The target was a DUF2513 domain-containing protein from Bacillota.

Target sequence: MIDVFNTEFELLLRILLILNSSGIKKVSSDRIAAIDFITVYGKDFGVSDHNLHGDNDFRFSEFTCRRDLITKAIKTLVIDGLVKVTCLKTGFFYSISDTGRKYCSKFNNTYADAYSAIVENTLTYIDKTSDRYLANQINSYSIIALQG

Starting minibinder sequence: GVSEAELRRKAEELKKALREGKSPKAIRALMRSLGFTEEEILAGEAAADAMQILREVRKERREEREEEEEDD

All structures and binding effects described here were computed, and none was measured.

In terms of binding the target, A50R+M51A presumably made the binder far inferior to the starting design, the initial parent. In the binder's third helix, A50 had rested against target L13 and M51 against target F9. The candidate could not be placed on the target with confidence. A long, charged side chain at a nonpolar site and the loss of methionine packing were both plausible causes.

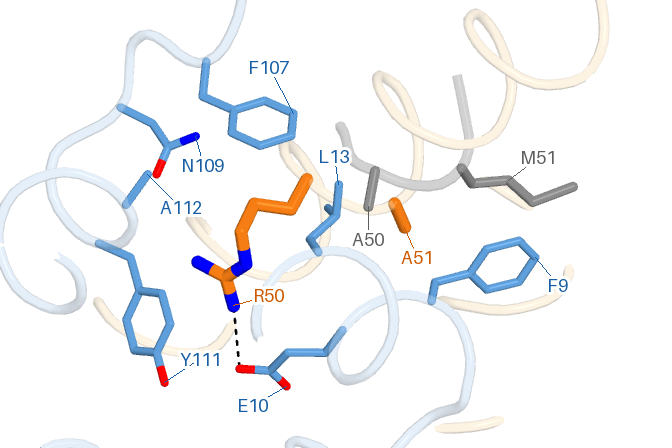
A50R+M51A near target F9, L13 and F107, with old side chains in gray, new ones in orange and target residues in blue. Dashes in these pictures mark polar contacts in a single prediction; a bond that most other predictions lack is treated as absent in the text.

The A50V+R61S candidate's predicted grip was about as tight as the parent's. Binder V50 kept the contact with target L13 and also reached L12 and F107. Farther along the helix, S61 gave up the arginine's hydrogen bond to the target I79 backbone and its packing against D80. A gain at one site may have offset a loss at the other. Neither substitution was kept.

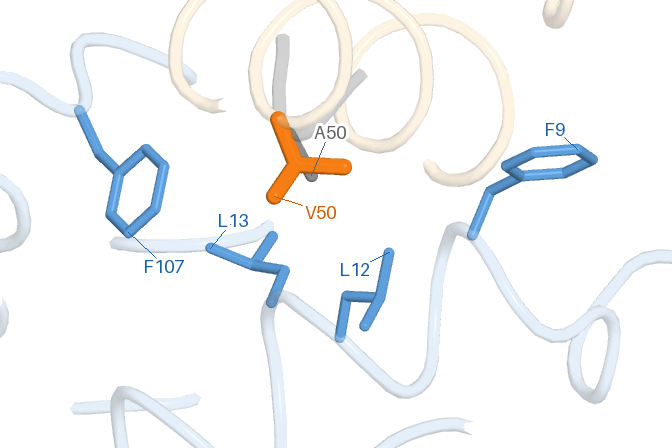
A50V with target F9, L12, L13 and F107.

For A46E, the model expected binding to fall sharply. Binder A46, also in the third helix, had lain against target Y111, and with glutamate there no reliable pose emerged. The site probably had little room for a longer side chain, and burying a carboxylate would have added to the cost.

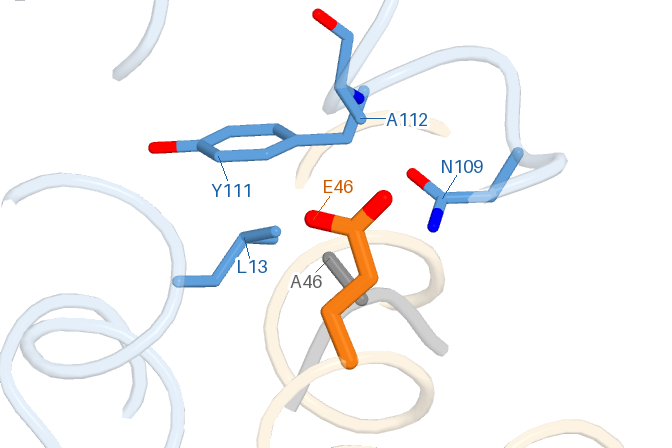
A46E laid onto the parent's pose, near target L13, N109, Y111 and A112.

Relative to the parent, A46V weakened the predicted association, though less than glutamate had. The pose was again uncertain. Because valine is uncharged, the two results together suggested that size itself was limiting where the binder's helix met target Y111.

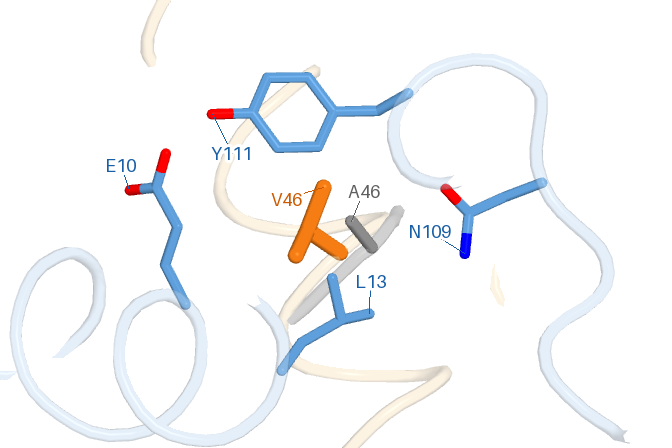
A46V with target E10, L13, N109 and Y111.

Taken together, A11L+D49Q amounted to a predicted improvement and became the parent. In the binder's first helix, A11 had made no lasting contact, whereas L11 reached V4 in the target's N-terminal loop. Binder Q49 preserved the aspartate's hydrogen bond to target N109, added one to the N108 backbone, and packed against F107 and N108. The longer amide appeared well matched to this loop, but its share of the gain could not be separated from the leucine's.

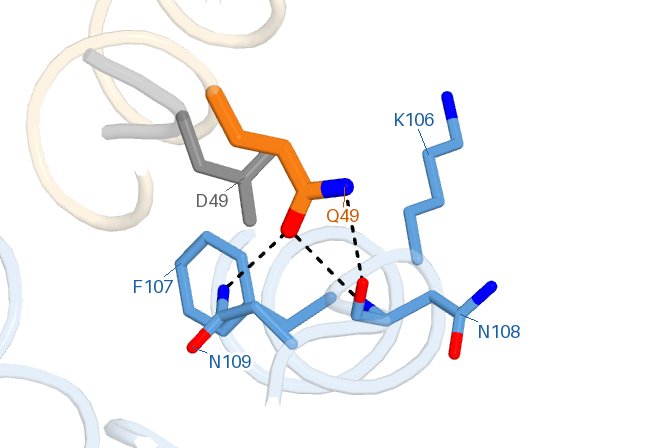
D49Q with target K106, F107, N108 and N109.

The computed effect of E39R was favorable for binding, and it was carried forward. Early in the binder's third helix, E39 had only grazed target F5. R39 lay against F5 and extended to the loop residues H53 and G54, while binder E4 picked up a contact with target I2. Arginine's long chain and flat guanidinium group pack well against aromatic rings, which may explain the gain.

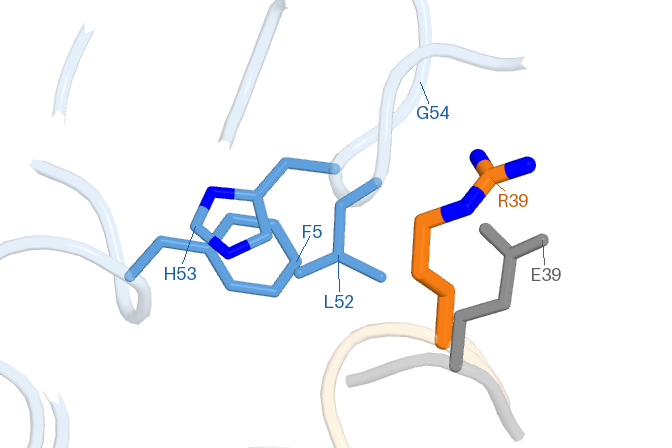
E39R with target F5, L52, H53 and G54.

R61F presumably left the binder inferior to the parent in affinity. Binder R61 had packed against target D80 and hydrogen-bonded to its backbone, whereas F61, which has no side-chain donor, made no persistent contact. Binder R58 also stopped packing against D80. A new salt bridge between binder E60 and target K102 apparently did not make up for these losses.

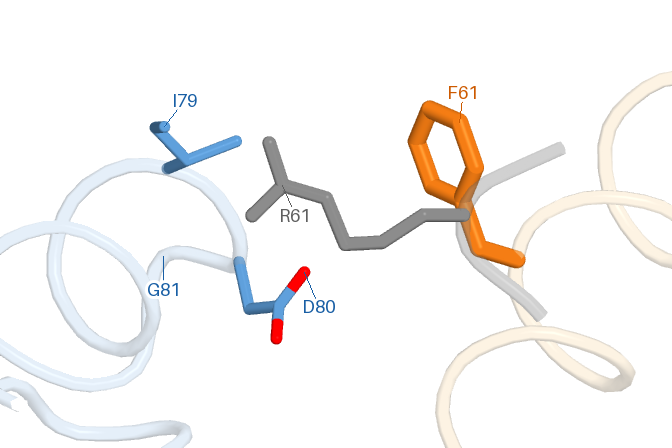
R61F with target I79, D80 and G81.

With L14M+R39L+A50Y, the modelled grip was looser than before. Binder M14 met target V4 more fully than leucine had, and Y50 reached beyond target L13 and F107 to L12, L16, L77 and L82. However, the backbone hydrogen bond from position 50 to target Y103 disappeared, and L39 fell short of target G54. Binder Q49 lost its hydrogen bond to target N109, and R58 its packing on D80. The bulky tyrosine may have unsettled the helix, though the loss of R39 could also have been responsible.

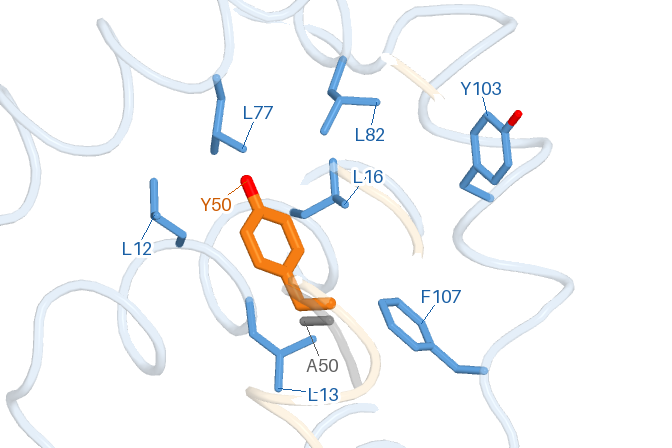
A50Y with target L12, L13, L16, L77, L82, Y103 and F107.

For F36Y, binding was expected to rise, and this candidate became the parent. The residue sat in the loop preceding the binder's third helix, and either ring packed against target V4. Binder L14 gained a contact with V4, while L11 lost one with target D3. No hydrogen bond to the target appeared for the new hydroxyl, so the contacts did not clearly explain the result.

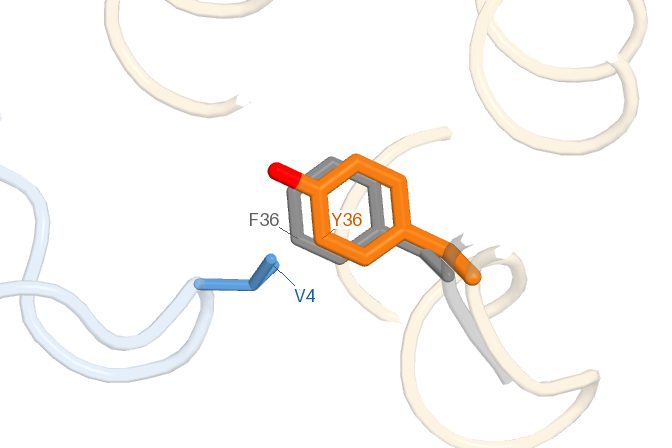
F36Y with target V4.

Compared with the parent, L14F+K15E+A50N weakened the computed association. Binder F14 still touched target V4, and E15 still lay against target T7 and F9. N50 retained the alanine's contacts and added a hydrogen bond to target Y103, although binder Q49 no longer packed against N108. The charge reversal at position 15 was a possible cause, since it placed a carboxylate near a target segment carrying E8 and E10.

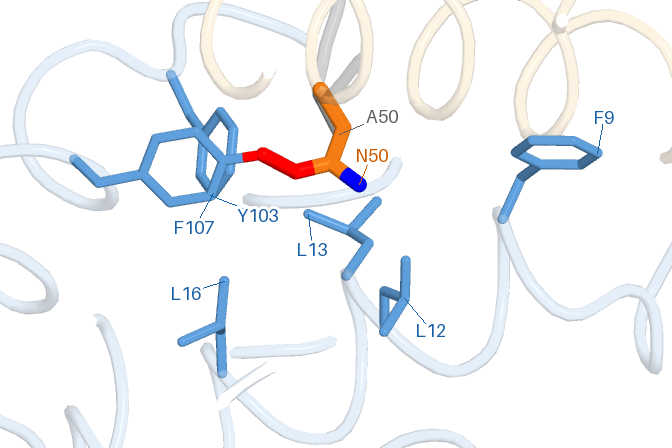
A50N with target F9, L12, L13, L16, Y103 and F107.

In sum, A50P+I53V was a large predicted setback, with no dependable binding pose. Binder A50 had contacted target L13, Y103 and F107, and I53 had packed against Y103, K106 and F107. Proline lacks the amide hydrogen needed within a helix and probably distorted this central stretch. The shorter valine may also have reduced packing.

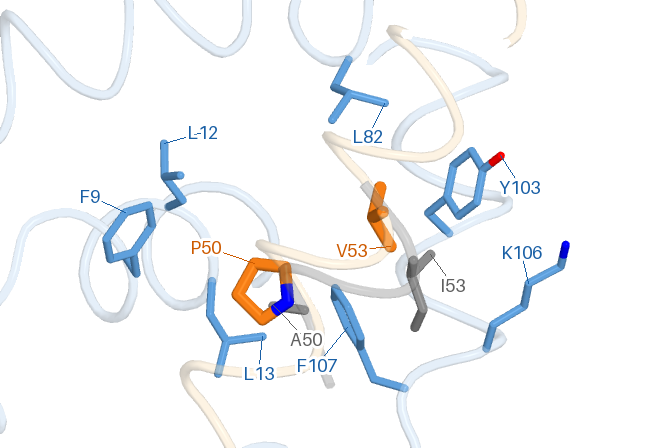
A50P+I53V with target L13, Y103, K106, F107 and neighboring residues.

The predicted effect of L7Y+R39Y+G44K was strongly unfavorable, and the binder shifted on the target. Binder residue 7 moved from target I2 to F58, and residue 39 from F5 and H53 to H50, L52 and A114. Binder G44 had made a backbone hydrogen bond to target E10, whereas K44 bonded to the V4 backbone and touched F5. Despite some new contacts elsewhere, binder R8 and L11 lost target I2, and K15 lost T7. The larger side chains probably did not fit the original arrangement, but no single one could be blamed.

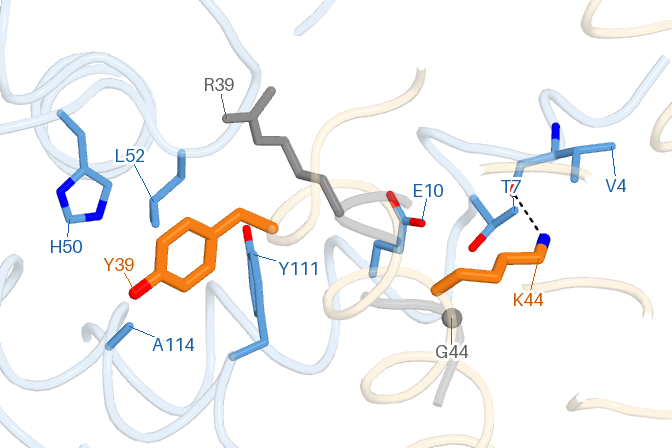
R39Y+G44K with target V4, E10, H50, L52 and A114 among the surrounding residues.

As to binding, E4P+E40D presumably made the candidate inferior to the parent. Binder E4 had only brushed target I2 and P4 made no stable contact, while D40 packed against target F5 as glutamate had. Binder Y36 gained target I2, but in the first helix R8 lost I2, L11 lost V4 and K15 lost T7. This suggested a disturbance of that helix, possibly by the proline.

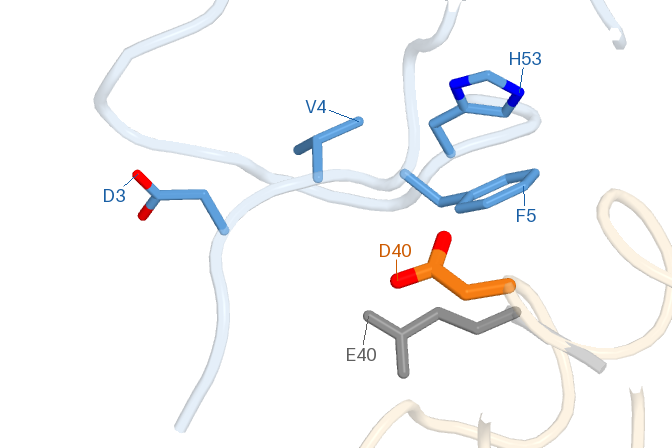
E40D with target D3, V4, F5 and H53.

The L14M+R39E+R61M candidate's predicted grip was much looser than before. Binder M14 kept the contact with target V4, but E39 scarcely reached target F5, H53 and G54. M61 still packed against target D80 but lacked the arginine's hydrogen bonds to the I79 and D80 backbone, and binder M31 lost target V4. Reversing the earlier E39R substitution probably contributed, perhaps compounded by the missing hydrogen bonds.

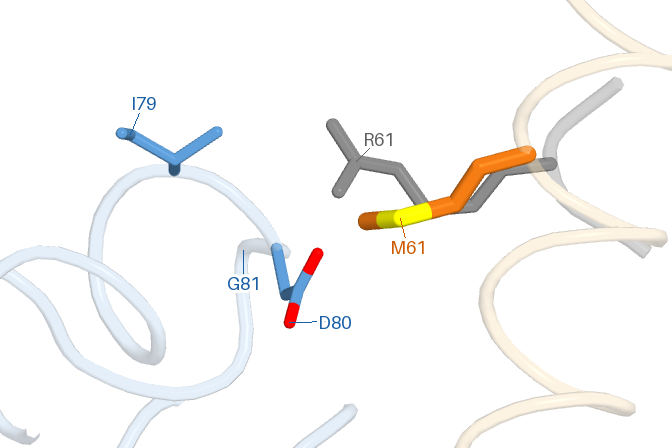
R61M with target I79, D80 and G81.

For L14F alone, the model expected binding to hold, and the parent was retained. Leucine and phenylalanine both packed against target V4, so this binder position seemed to accept either large hydrophobic side chain. The result also made L14F a less likely cause of the decline predicted for L14F+K15E+A50N.

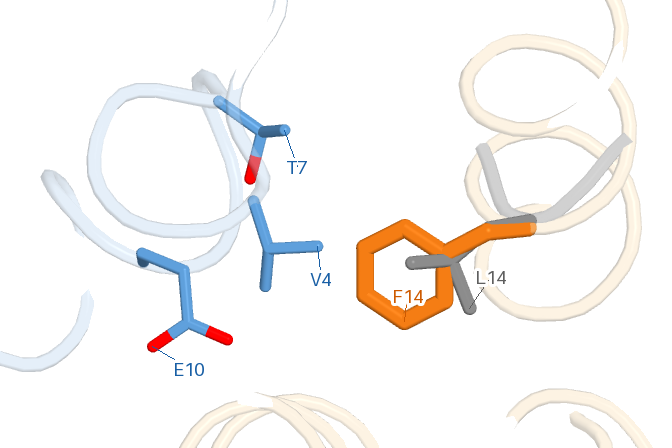
L14F with target V4, T7 and E10.

Relative to the parent, R39A weakened the modelled association. Binder R39 had packed against target F5 and H53, whereas alanine made only marginal contact with F5. Binder M31 again lost target V4. Since alanine fared worse without introducing a negative charge, the advantage of R39 probably came from the arginine's own contacts and not merely from removal of the starting glutamate.

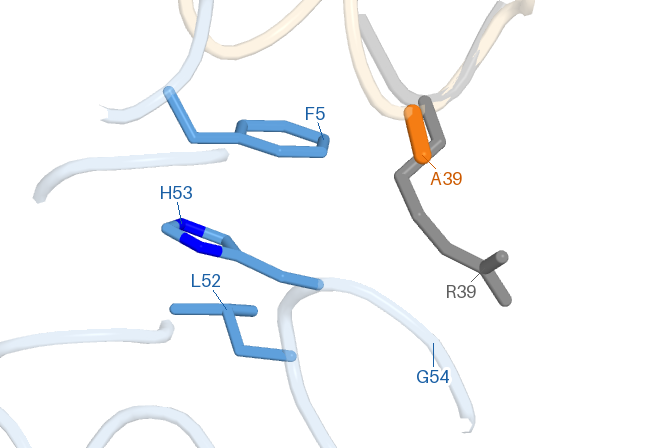
R39A with target F5, L52, H53 and G54.

On prediction, A47V was a large setback. Binder A47 had packed against target F9, and valine touched both F9 and E10. One helical turn away, however, binder A50 lost target L13 and packed against Y103 instead. The branched side chain may have wedged the helix away from its close fit, so that an added contact came with poorer binding in the model.

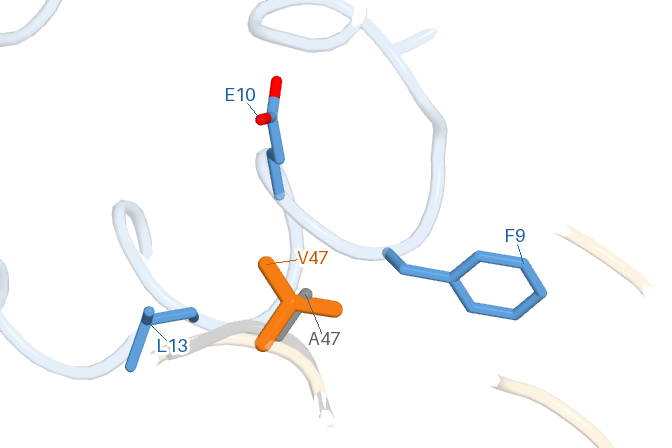
A47V with target F9, E10 and L13.

The computed effect of M31K+L54V was strongly unfavorable, and the complex could not be modelled with confidence. M31, in the binder's second helix, had packed against target V4, and L54, in the third, against target D80 and Y103. Lysine brought a charge to a hydrophobic contact, while valine is shorter than leucine and less suited to a helix. Either could have caused the loss.

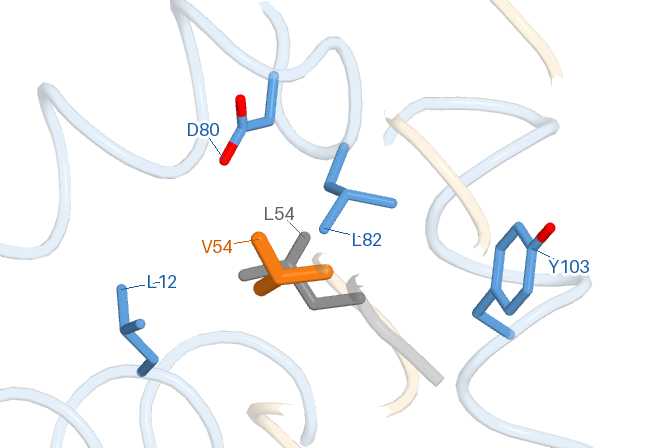
L54V with target L12, D80, L82 and Y103.

In terms of binding, L14F+A50N+V57T presumably made the binder superior to the parent, and all three substitutions were kept. Binder F14 remained on target V4, and N50 again added a hydrogen bond to target Y103 while keeping L13 and F107. V57 had only skimmed target D80, L82, T99 and Y103, whereas T57 settled against Y103, and binder L54 gained a backbone hydrogen bond to that tyrosine. This candidate differed from L14F+K15E+A50N only at positions 15 and 57, so keeping K15, introducing T57, or both accounted for the difference. The contribution of N50 was not isolated.

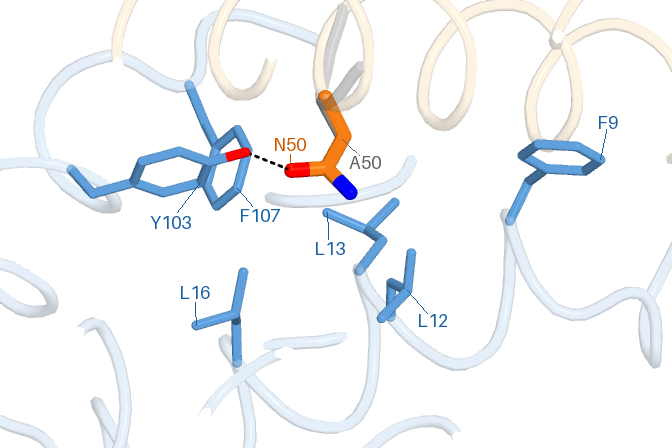
A50N with target F9, L12, L13, L16, Y103 and F107.

This candidate was the best overall. It carried A11L+L14F+F36Y+E39R+D49Q+A50N+V57T, had a confidently modelled interface, and was predicted to bind far better than the starting design.

Final sequence: GVSEAELRRKLEEFKKALREGKSPKAIRALMRSLGYTEREILAGEAAAQNMQILRETRKERREEREEEEEDD

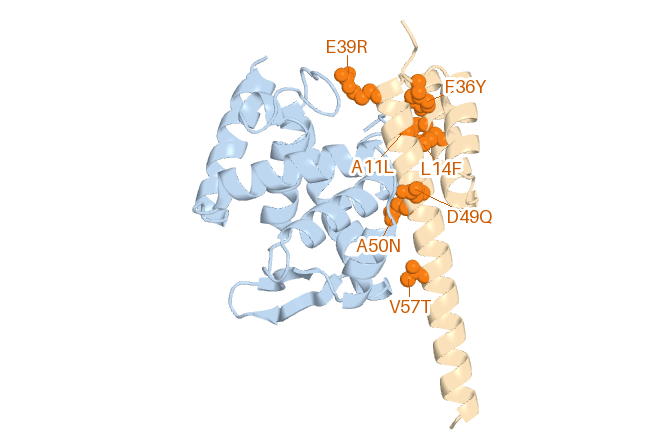
The whole final complex, with the target in pale blue, the binder in pale orange and side chains differing from the start as orange spheres.

Overall, the predictions favored hydrophobic cover for target I2 and V4, supplied chiefly by binder L7, L11, leucine or phenylalanine at 14, M31 and Y36. Binder K15, L18 and M51 packed against target F9. At binder position 39, arginine was preferred over glutamate or alanine, and in the final model it spanned target F5, H53 and G54 and hydrogen-bonded to the L52 backbone.

Along the third helix, the predictions favored alanine at binder positions 46 and 47, facing target Y111 and F9, where even valine was costly. The best design met the target's F107–N109 loop with Q49 and surrounded target Y103 with N50, I53, L54 and T57, a mix of hydrophobic packing and neutral hydrogen bonding. Its R58 formed a salt bridge with target D80, and R61 bonded to the adjacent backbone, although serine at 61 had been tolerated alongside A50V.

The predictions argued most directly against enlarging binder positions 46 or 47, shortening R39, or placing phenylalanine at 61. With less certainty, because these substitutions came in combinations, they also disfavored proline in the contacting helices, bulky residues at 44 or 50, a negative charge at 15, lysine at 31, and shorter side chains at 51, 53 or 54.